# Substitutions in a minibinder against an archaeal DUF1844 protein

The target is a DUF1844 domain-containing protein from Archaea.

Target sequence: MNNPTDIFSDEKSERLFAVIQMLQRSALMNLGAIPDHEGMVHFNLGEAKAAIDAVEAIQTKTEGNLSTTEEAILKGTLSELRMIFVKAPEQQALIEAEMARQEELKQTYTNPEDAPSEVIHTDAGKEEE

Starting binder: MTEKEKHLAEMAERYEEAKKLYDGIAAEVKRGGYASDRAKRSLSILADLMGLLTILYNILANS

Co-folded model of the target and the binder:
């Protein structure tokens, strides 16, 4: 019987890929590619590398024990994480430059530019959806 | 074809494979009106994979 909702070979594979997902999220957060749960962007190349190295260790230790689909997913994930890691220093510099520019703009805007009219428009509030 | 173009093509293929799996599970959940814990985990993992591929694709394409 083919089960179209079973993309992982068994429950252990599902749990394994949940761990890989956690490591992937950690790497991406530390590469500034996604924000953390507080909406902050971080650049910590050491922590990102540690997460990626853990994914590589999983790939090595699971060799021969994954389905073709699972192996492809893991191999691709590791490849993409490594590529983002290589690109991250350039992305970090761009973000840091933009953050510095925004800080200069905030100093120029010492007076509130948020006129109450915009708040008034949001106060018109329709029912939530 | 350059190495960059080969990488972009490989990522697009992996994205489409992940999306096909995601859409299949999502369609089953919608048809049944219910998502088991197993389905929720699979959808979450696939969504994260698609997100990773999207981020990398955009970074590489714009570099």
């Amino acid at each position: 019987m083919n089960n179209p909702t079973d993309i992982f070979s068994d429950e252990k594979s599902e749990r394994l890929f949940a761990v890989i997902q956690m490591l992937q999220r950690s790497a991406l957060m530390n590469l500034g590619a996604i924000p953390d749960h507080e909406g902050m962007v971080h650049f910590n190349l050491g922590e990102a590398k540690a997460a990626i190295d853990a994914v590589e260790a999983i790939q090595t230790k699971t060799e021969g024990n994954l389905s073709t689909t699972e192996e492809a997913i893991l191999k691709g994930t590791l490849s993409e994480l490594r590529m983002i890691f290589v690109k991250a220093p350039e992305q970090q510099a761009l973000i840091e430059a933009e953050m510095a520019r925004q800080e200069e703009l905030k100093q120029t805007y010492t007076n509130p530019e948020d006129a109450p009219s915009e708040v008034i428009h949001t106060d018109a509030g329709k029912e939530e959806e | 074809m350059t190495e960059k173009e080969k990488h972009l093509a490989e990522m697009a293929e992996r994205y489409e494979e992940a999306k096909k799996l995601y859409d299949g599970i999502a369609a089953e959940v919608k048809r049944g009106g219910y998502a088991s814990d197993r389905a929720k985990r699979s959808l979450s993992i696939l969504a994260d994979l698609m997100g990773l591929l999207t981020i990398l694709y955009n970074i590489l394409a714009n570099s």

All structures here are computed, as is every judgment of whether a substitution helps, hurts or preserves binding; nothing is measured.

## 1. I45A

The predicted verdict on I45A is detrimental. In the parent, Ile45 on the binder's second helix lies against target Phe8, Phe17 and Gln21. The mutant cannot be placed reliably on the target, probably because a methyl group covers too little of this largely aromatic patch.

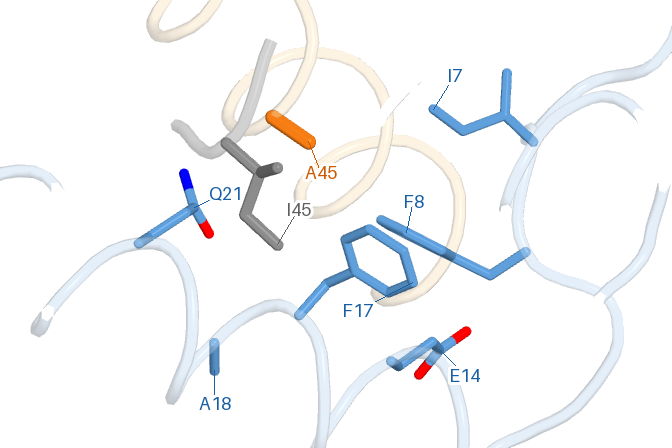
I45A, with the old side chain in gray, the new one in orange, and target residues including Phe8, Phe17 and Gln21 in blue. The close-ups each come from a single predicted structure, whose polar contacts are dashed; the text follows the consensus of the predictions, so the two can differ.

## 2. R38H

Under R38H, predicted binding is essentially unaffected. Binder Arg38, early in the second helix, forms salt bridges with target Asp6 and Glu14. Histidine gives these up but touches target Glu11 and hydrogen-bonds to Glu14, apparently a fair exchange. The parent stays.

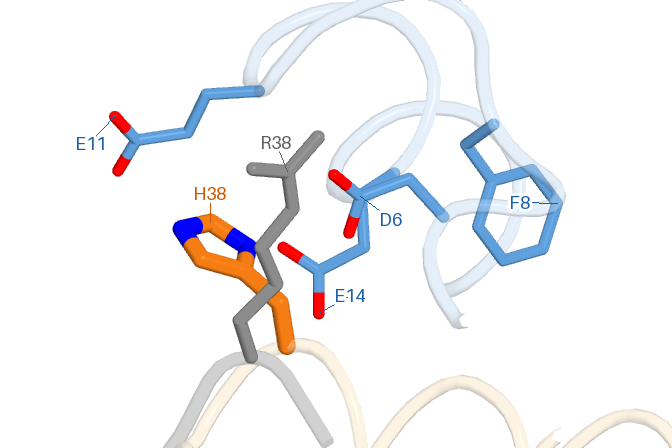
R38H beside target Asp6, Glu11 and Glu14.

## 3. S44I

Consider S44I: modelled affinity is lower than the parent's. Binder Ser44 hydrogen-bonds to target Gln21 through both side chain and backbone. Isoleucine removes the hydroxyl and adds branched bulk; either could matter, but the mutant's placement is too uncertain to say.

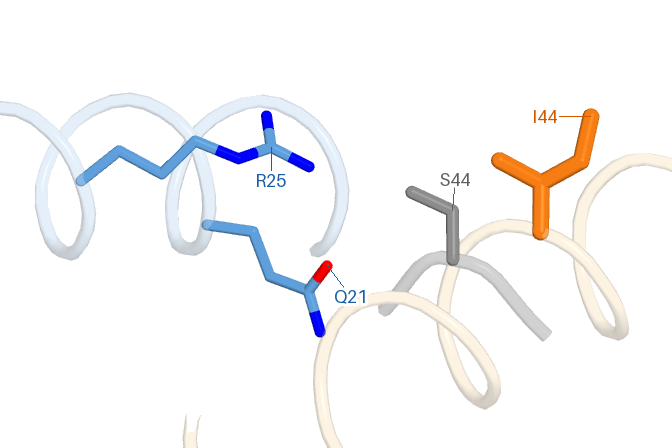
S44I with target Gln21 and Arg25.

## 4. I45N

Computed binding after I45N is worse than the parent's. No dependable complex emerges, though a polar amide is presumably a poor replacement for isoleucine against the rings of target Phe8 and Phe17.

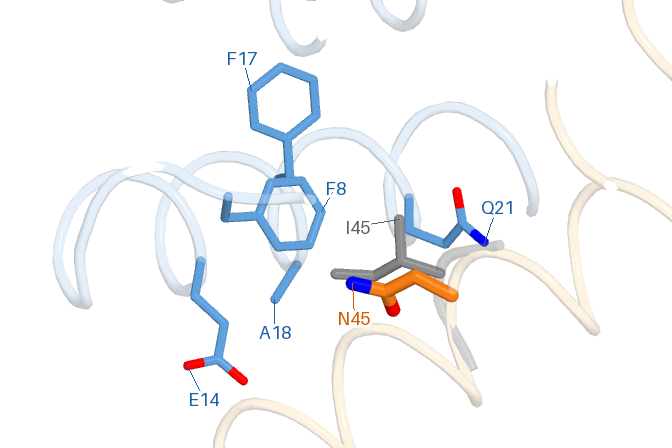
I45N near target Phe8, Phe17 and Gln21.

## 5. D48H

What D48H does to predicted binding is reduce it. Binder Asp48, midway along the second helix, hydrogen-bonds to target Gln21, pairs with Arg25 and reaches Gln24 through its backbone. The imidazole ring may fit badly among these side chains, but there is no trustworthy model to check.

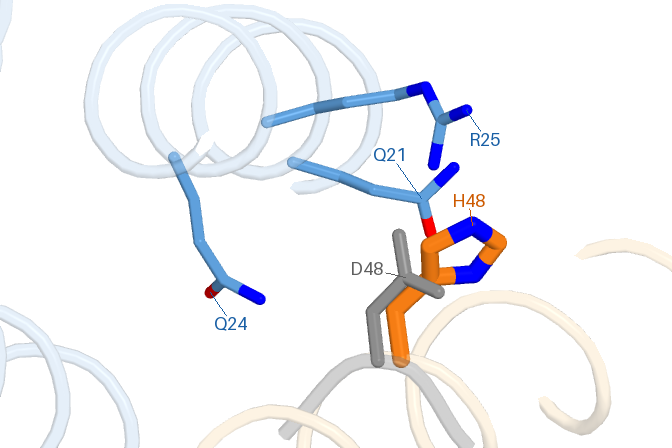
D48H with target Gln21, Gln24 and Arg25.

## 6. R41N

If the binder carries R41N, it is expected to bind about as strongly. The salt bridge from Arg41, on its second helix, to target Glu14 becomes a hydrogen bond and close packing with the same glutamate. The positive charge seems dispensable, and the parent is unchanged.

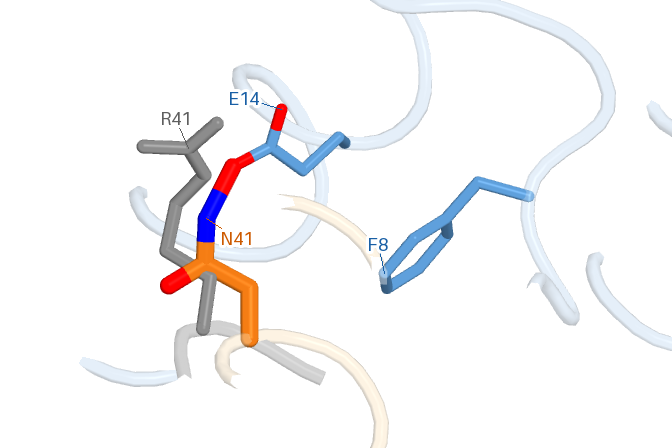
R41N beside target Phe8 and Glu14.

## 7. L52K

The L52K mutant is computed to be detrimental. Binder Leu52 nestles among target Gln24, Leu28, Thr77, Glu80 and Leu81. Lysine yields no convincing binding mode, plausibly because burying a charge beside those leucines is costly.

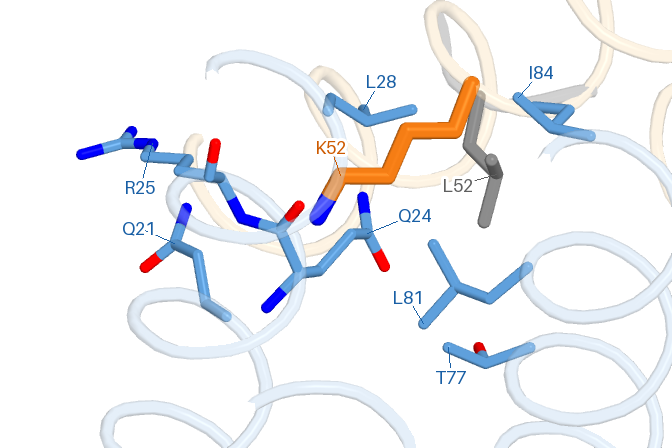
L52K, laid onto the parent's pose, among target Gln24, Leu28, Thr77 and Leu81.

## 8. D48I

Under D48I, modelled binding is about the same. Isoleucine trades the aspartate's polar bonds for packing against target Gln21, Gln24 and Arg25. The binder shifts, its Arg41 gaining contact with target Phe8 while its Arg38 loses the bridge to Glu14. Packing may offset the lost bonds, but the substitution is not kept.

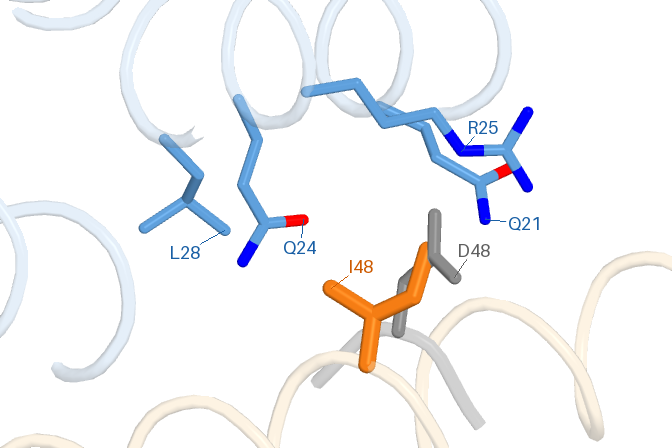
D48I against target Gln21, Gln24 and Arg25.

## 9. L49Y

Consider L49Y: predicted affinity rises. Binder Leu49, on the second helix, touches target Ile73, and tyrosine also reaches Phe8. The pose moves, so that binder Ser42 hydrogen-bonds to target Glu14, binder Arg38 loses its bridge to Asp6, and binder Arg41 approaches the like-charged target Arg15. The gain could come from the rearrangement as much as from the ring. This mutant becomes the parent.

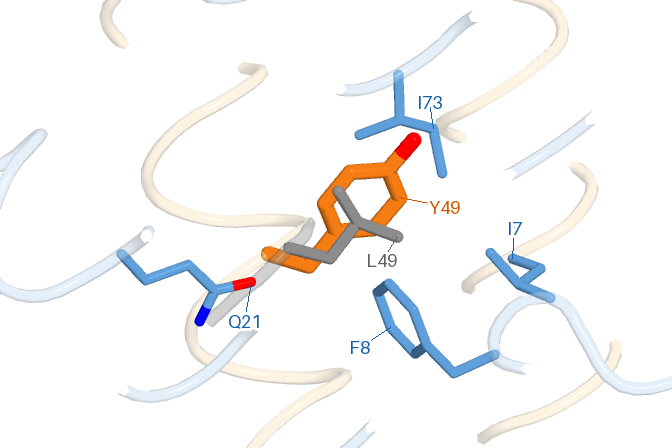
L49Y near target Phe8 and Ile73, with the old binder laid onto the new pose.

## 10. I45H

Binding after I45H is predicted to be worse than the new parent's. In a shifted pose, histidine keeps contact with target Phe8 and Gln21 and exchanges Ala18 for Phe17, while binder Arg38 and Ser42 lose their bonds to target Glu14. A polar ring seems to suit this patch less well than an aliphatic side chain.

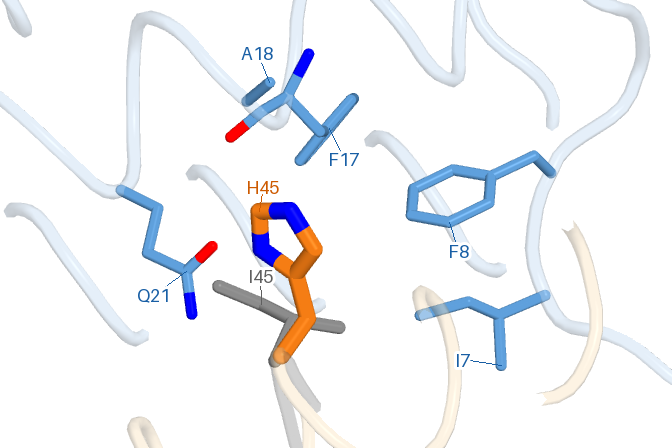
I45H near target Phe8, Phe17 and Gln21, with the old binder superposed on the new pose.

## 11. Y49I

What Y49I does to computed binding is essentially nothing. Isoleucine loses target Phe8 and only grazes Gln24, Ile73 and Thr77, but the binder resettles, with its Ser44 hydrogen-bonding to target Gln21. The ring therefore appears not to be essential, although Tyr49 stays in the parent.

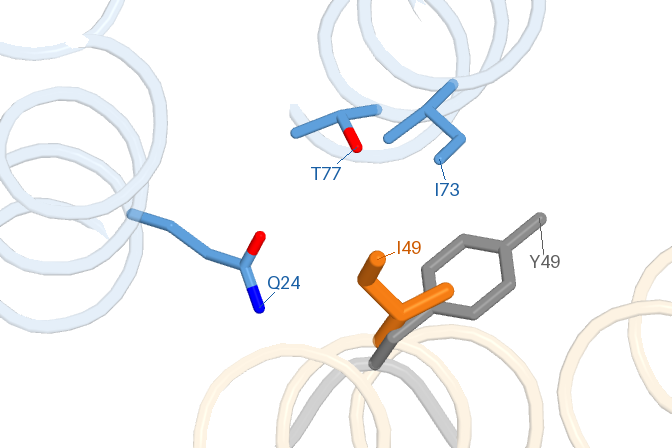
Y49I near target Gln24, Ile73 and Thr77, with the old binder laid onto the new pose.

## 12. L52Y

Given L52Y, the binder is expected to bind far less strongly. In this parent, Leu52 rests against target Gln21 and Gln24. The mutant has no well-defined position on the target, and the likeliest reading is that tyrosine is too bulky for the site.

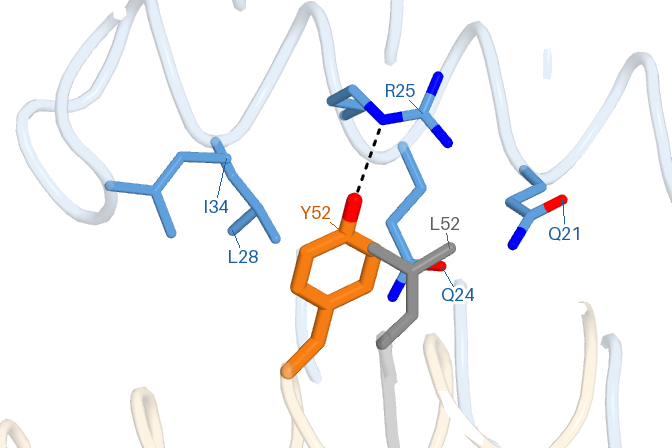
L52Y with target Gln21, Gln24, Leu28 and Ile34.

## 13. R41A

The predicted verdict on R41A is strongly beneficial. Binder Arg41 bridges to target Glu11 and Glu14 but also presses against the positive Arg15. Alanine sits on target Phe8 instead, and the pose shifts, bringing binder Ile25 onto target Thr5 and Asp6, and binder Glu28 onto Asn3.

Relief of repulsion may contribute. Since asparagine made little difference in the earlier parent, a small nonpolar group that lets the target's N-terminal loop settle may matter too. R41A joins L49Y in the parent.

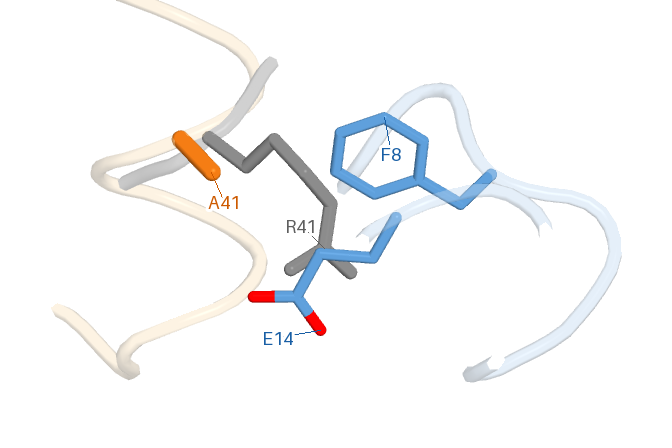
R41A beside target Phe8 and Glu14, with the old binder superposed on the new pose.

## 14. D48G

Under D48G, predicted binding hardly changes. Glycine gives up the side-chain bonds to target Gln21 and Arg25 but keeps the backbone hydrogen bond to Gln24, and binder Ile45 picks up contact with Gln21. As with D48I, the salt bridge seems to be worth little overall. The parent keeps Asp48.

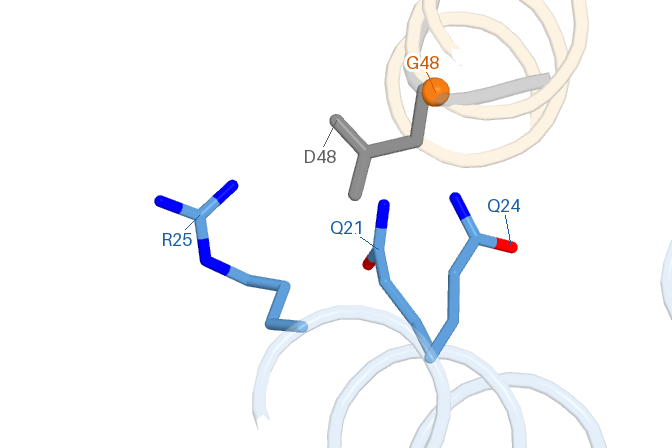
D48G with target Gln21, Gln24 and Arg25.

## 15. I59F

Consider I59F: computed affinity falls. Near the binder's C-terminus, Ile59 meets target Ile84, Lys87 and Gln91. Phenylalanine loses Lys87, suggesting that a flat ring matches this helical surface less well than a branched chain.

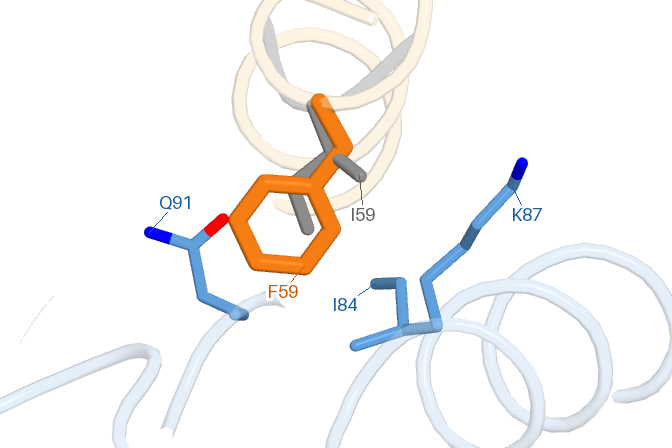
I59F against target Ile84, Lys87 and Gln91.

## 16. S42A

Modelled binding after S42A is far worse than the parent's. Binder Ser42 now touches target Asp6 and Ile7 and hydrogen-bonds to the Ile7 backbone. Alanine retains only the packing against Ile7; binder Ile25 and Arg38 also lose packing with target Asp6, and binder Glu28 with Asn3. The hydroxyl probably pins the target's N-terminal loop in place.

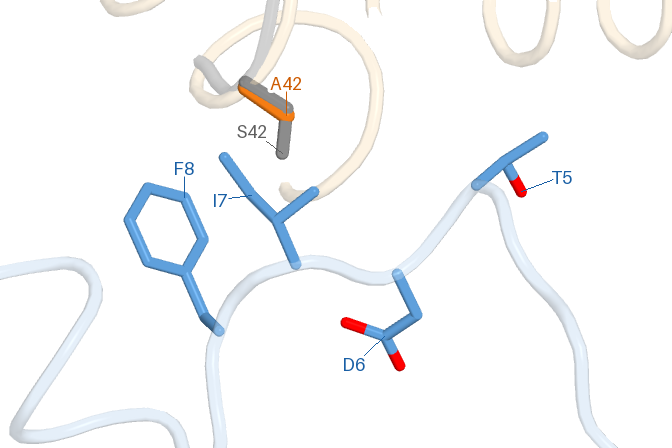
S42A alongside target Thr5, Asp6, Ile7 and Phe8.

## 17. I45A

The effect of I45A on the present parent is to reduce predicted binding. Binder Ile45 lies against target Ile7, Phe8 and Phe17, whereas alanine merely brushes Ile7, Phe8 and Gln21. A regained salt bridge from binder Arg38 to target Glu14 apparently cannot make up for the underfilled patch.

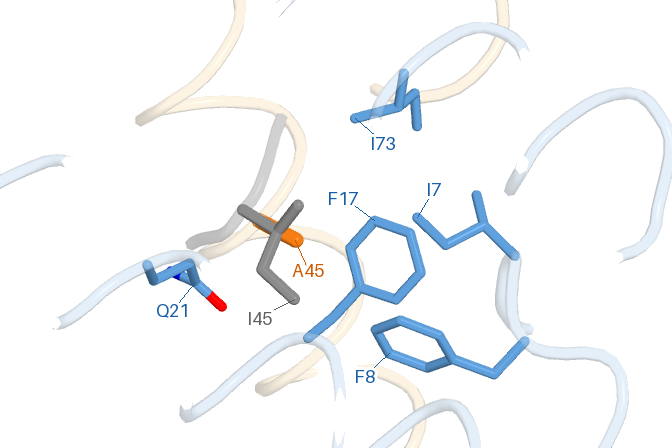
I45A near target Ile7, Phe8, Phe17 and Gln21.

## 18. A41E

If the binder takes A41E, it is expected to bind much less strongly. Glutamate gives up alanine's contact with target Phe8 and puts a negative charge beside Glu14. The pose shifts and contacts with target Asn3 and Asp6 are lost, consistent with repulsion disturbing the fit against the loop.

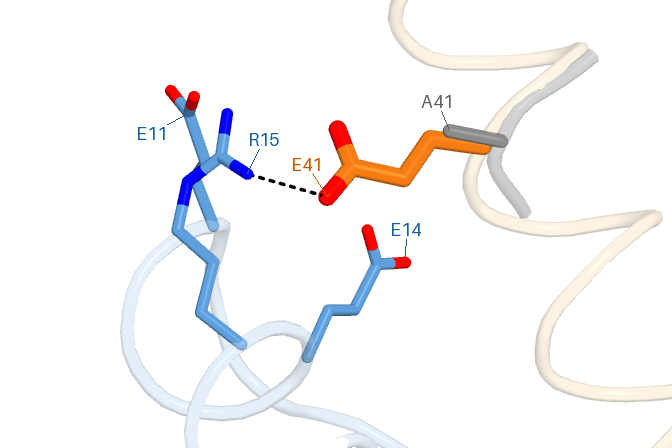
A41E near target Glu11, Glu14 and Arg15, with the old binder laid onto the new pose.

## 19. L56A

The L56A mutant is computed to be beneficial. Binder Leu56, late in the second helix, touches target Glu80, Met83 and Ile84; alanine keeps Glu80 and Ile84. On the binder's first helix, His7 and Met11 gain contact with target Glu80, while Arg14 trades its bridge to Glu80 for a hydrogen bond to the target's Ala72 backbone. Binder Leu53 and Ile55 lose some packing, but the smaller side chain may let the first helix seat better. L56A is kept.

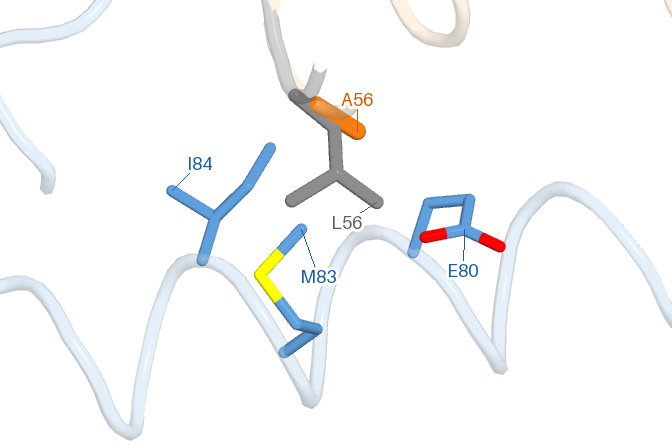
L56A against target Glu80, Met83 and Ile84.

## What this target wants from a binder

The best design combines R41A, L49Y and L56A. It has a confidently modelled interface and is predicted to bind far better than the start.

Final binder: MTEKEKHLAEMAERYEEAKKLYDGIAAEVKRGGYASDRAKASLSILADYMGLLTIAYNILANS

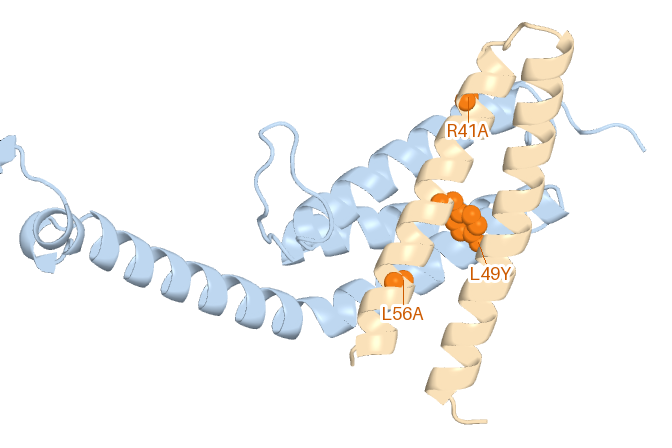
The final complex, with the target in pale blue, the binder in pale orange and the side chains changed by R41A, L49Y and L56A as orange spheres.

The predictions favor an interface carried by the binder's second helix, with aliphatic side chains as anchors: Ile45 on target Ile7, Phe8 and Phe17, Leu52 between target Leu28 and Leu81, and Ile59 on target Ile84 and Lys87. They also favor serine at binder positions 42 and 44, hydrogen-bonded to the target's Ile7 backbone and Gln21 respectively.

Alanine is preferred at binder positions 41 and 56. At 49, beside target Ile73, tyrosine does better than leucine, and isoleucine does about as well as tyrosine. The salt bridges from binder positions 38 and 48 appear replaceable.

The models argue most strongly against an acid at binder position 41, loss of the hydroxyl at 42, and tyrosine at 52. They also disfavor isoleucine at 44, small or polar residues at 45, histidine at 48, lysine at 52 and phenylalanine at 59.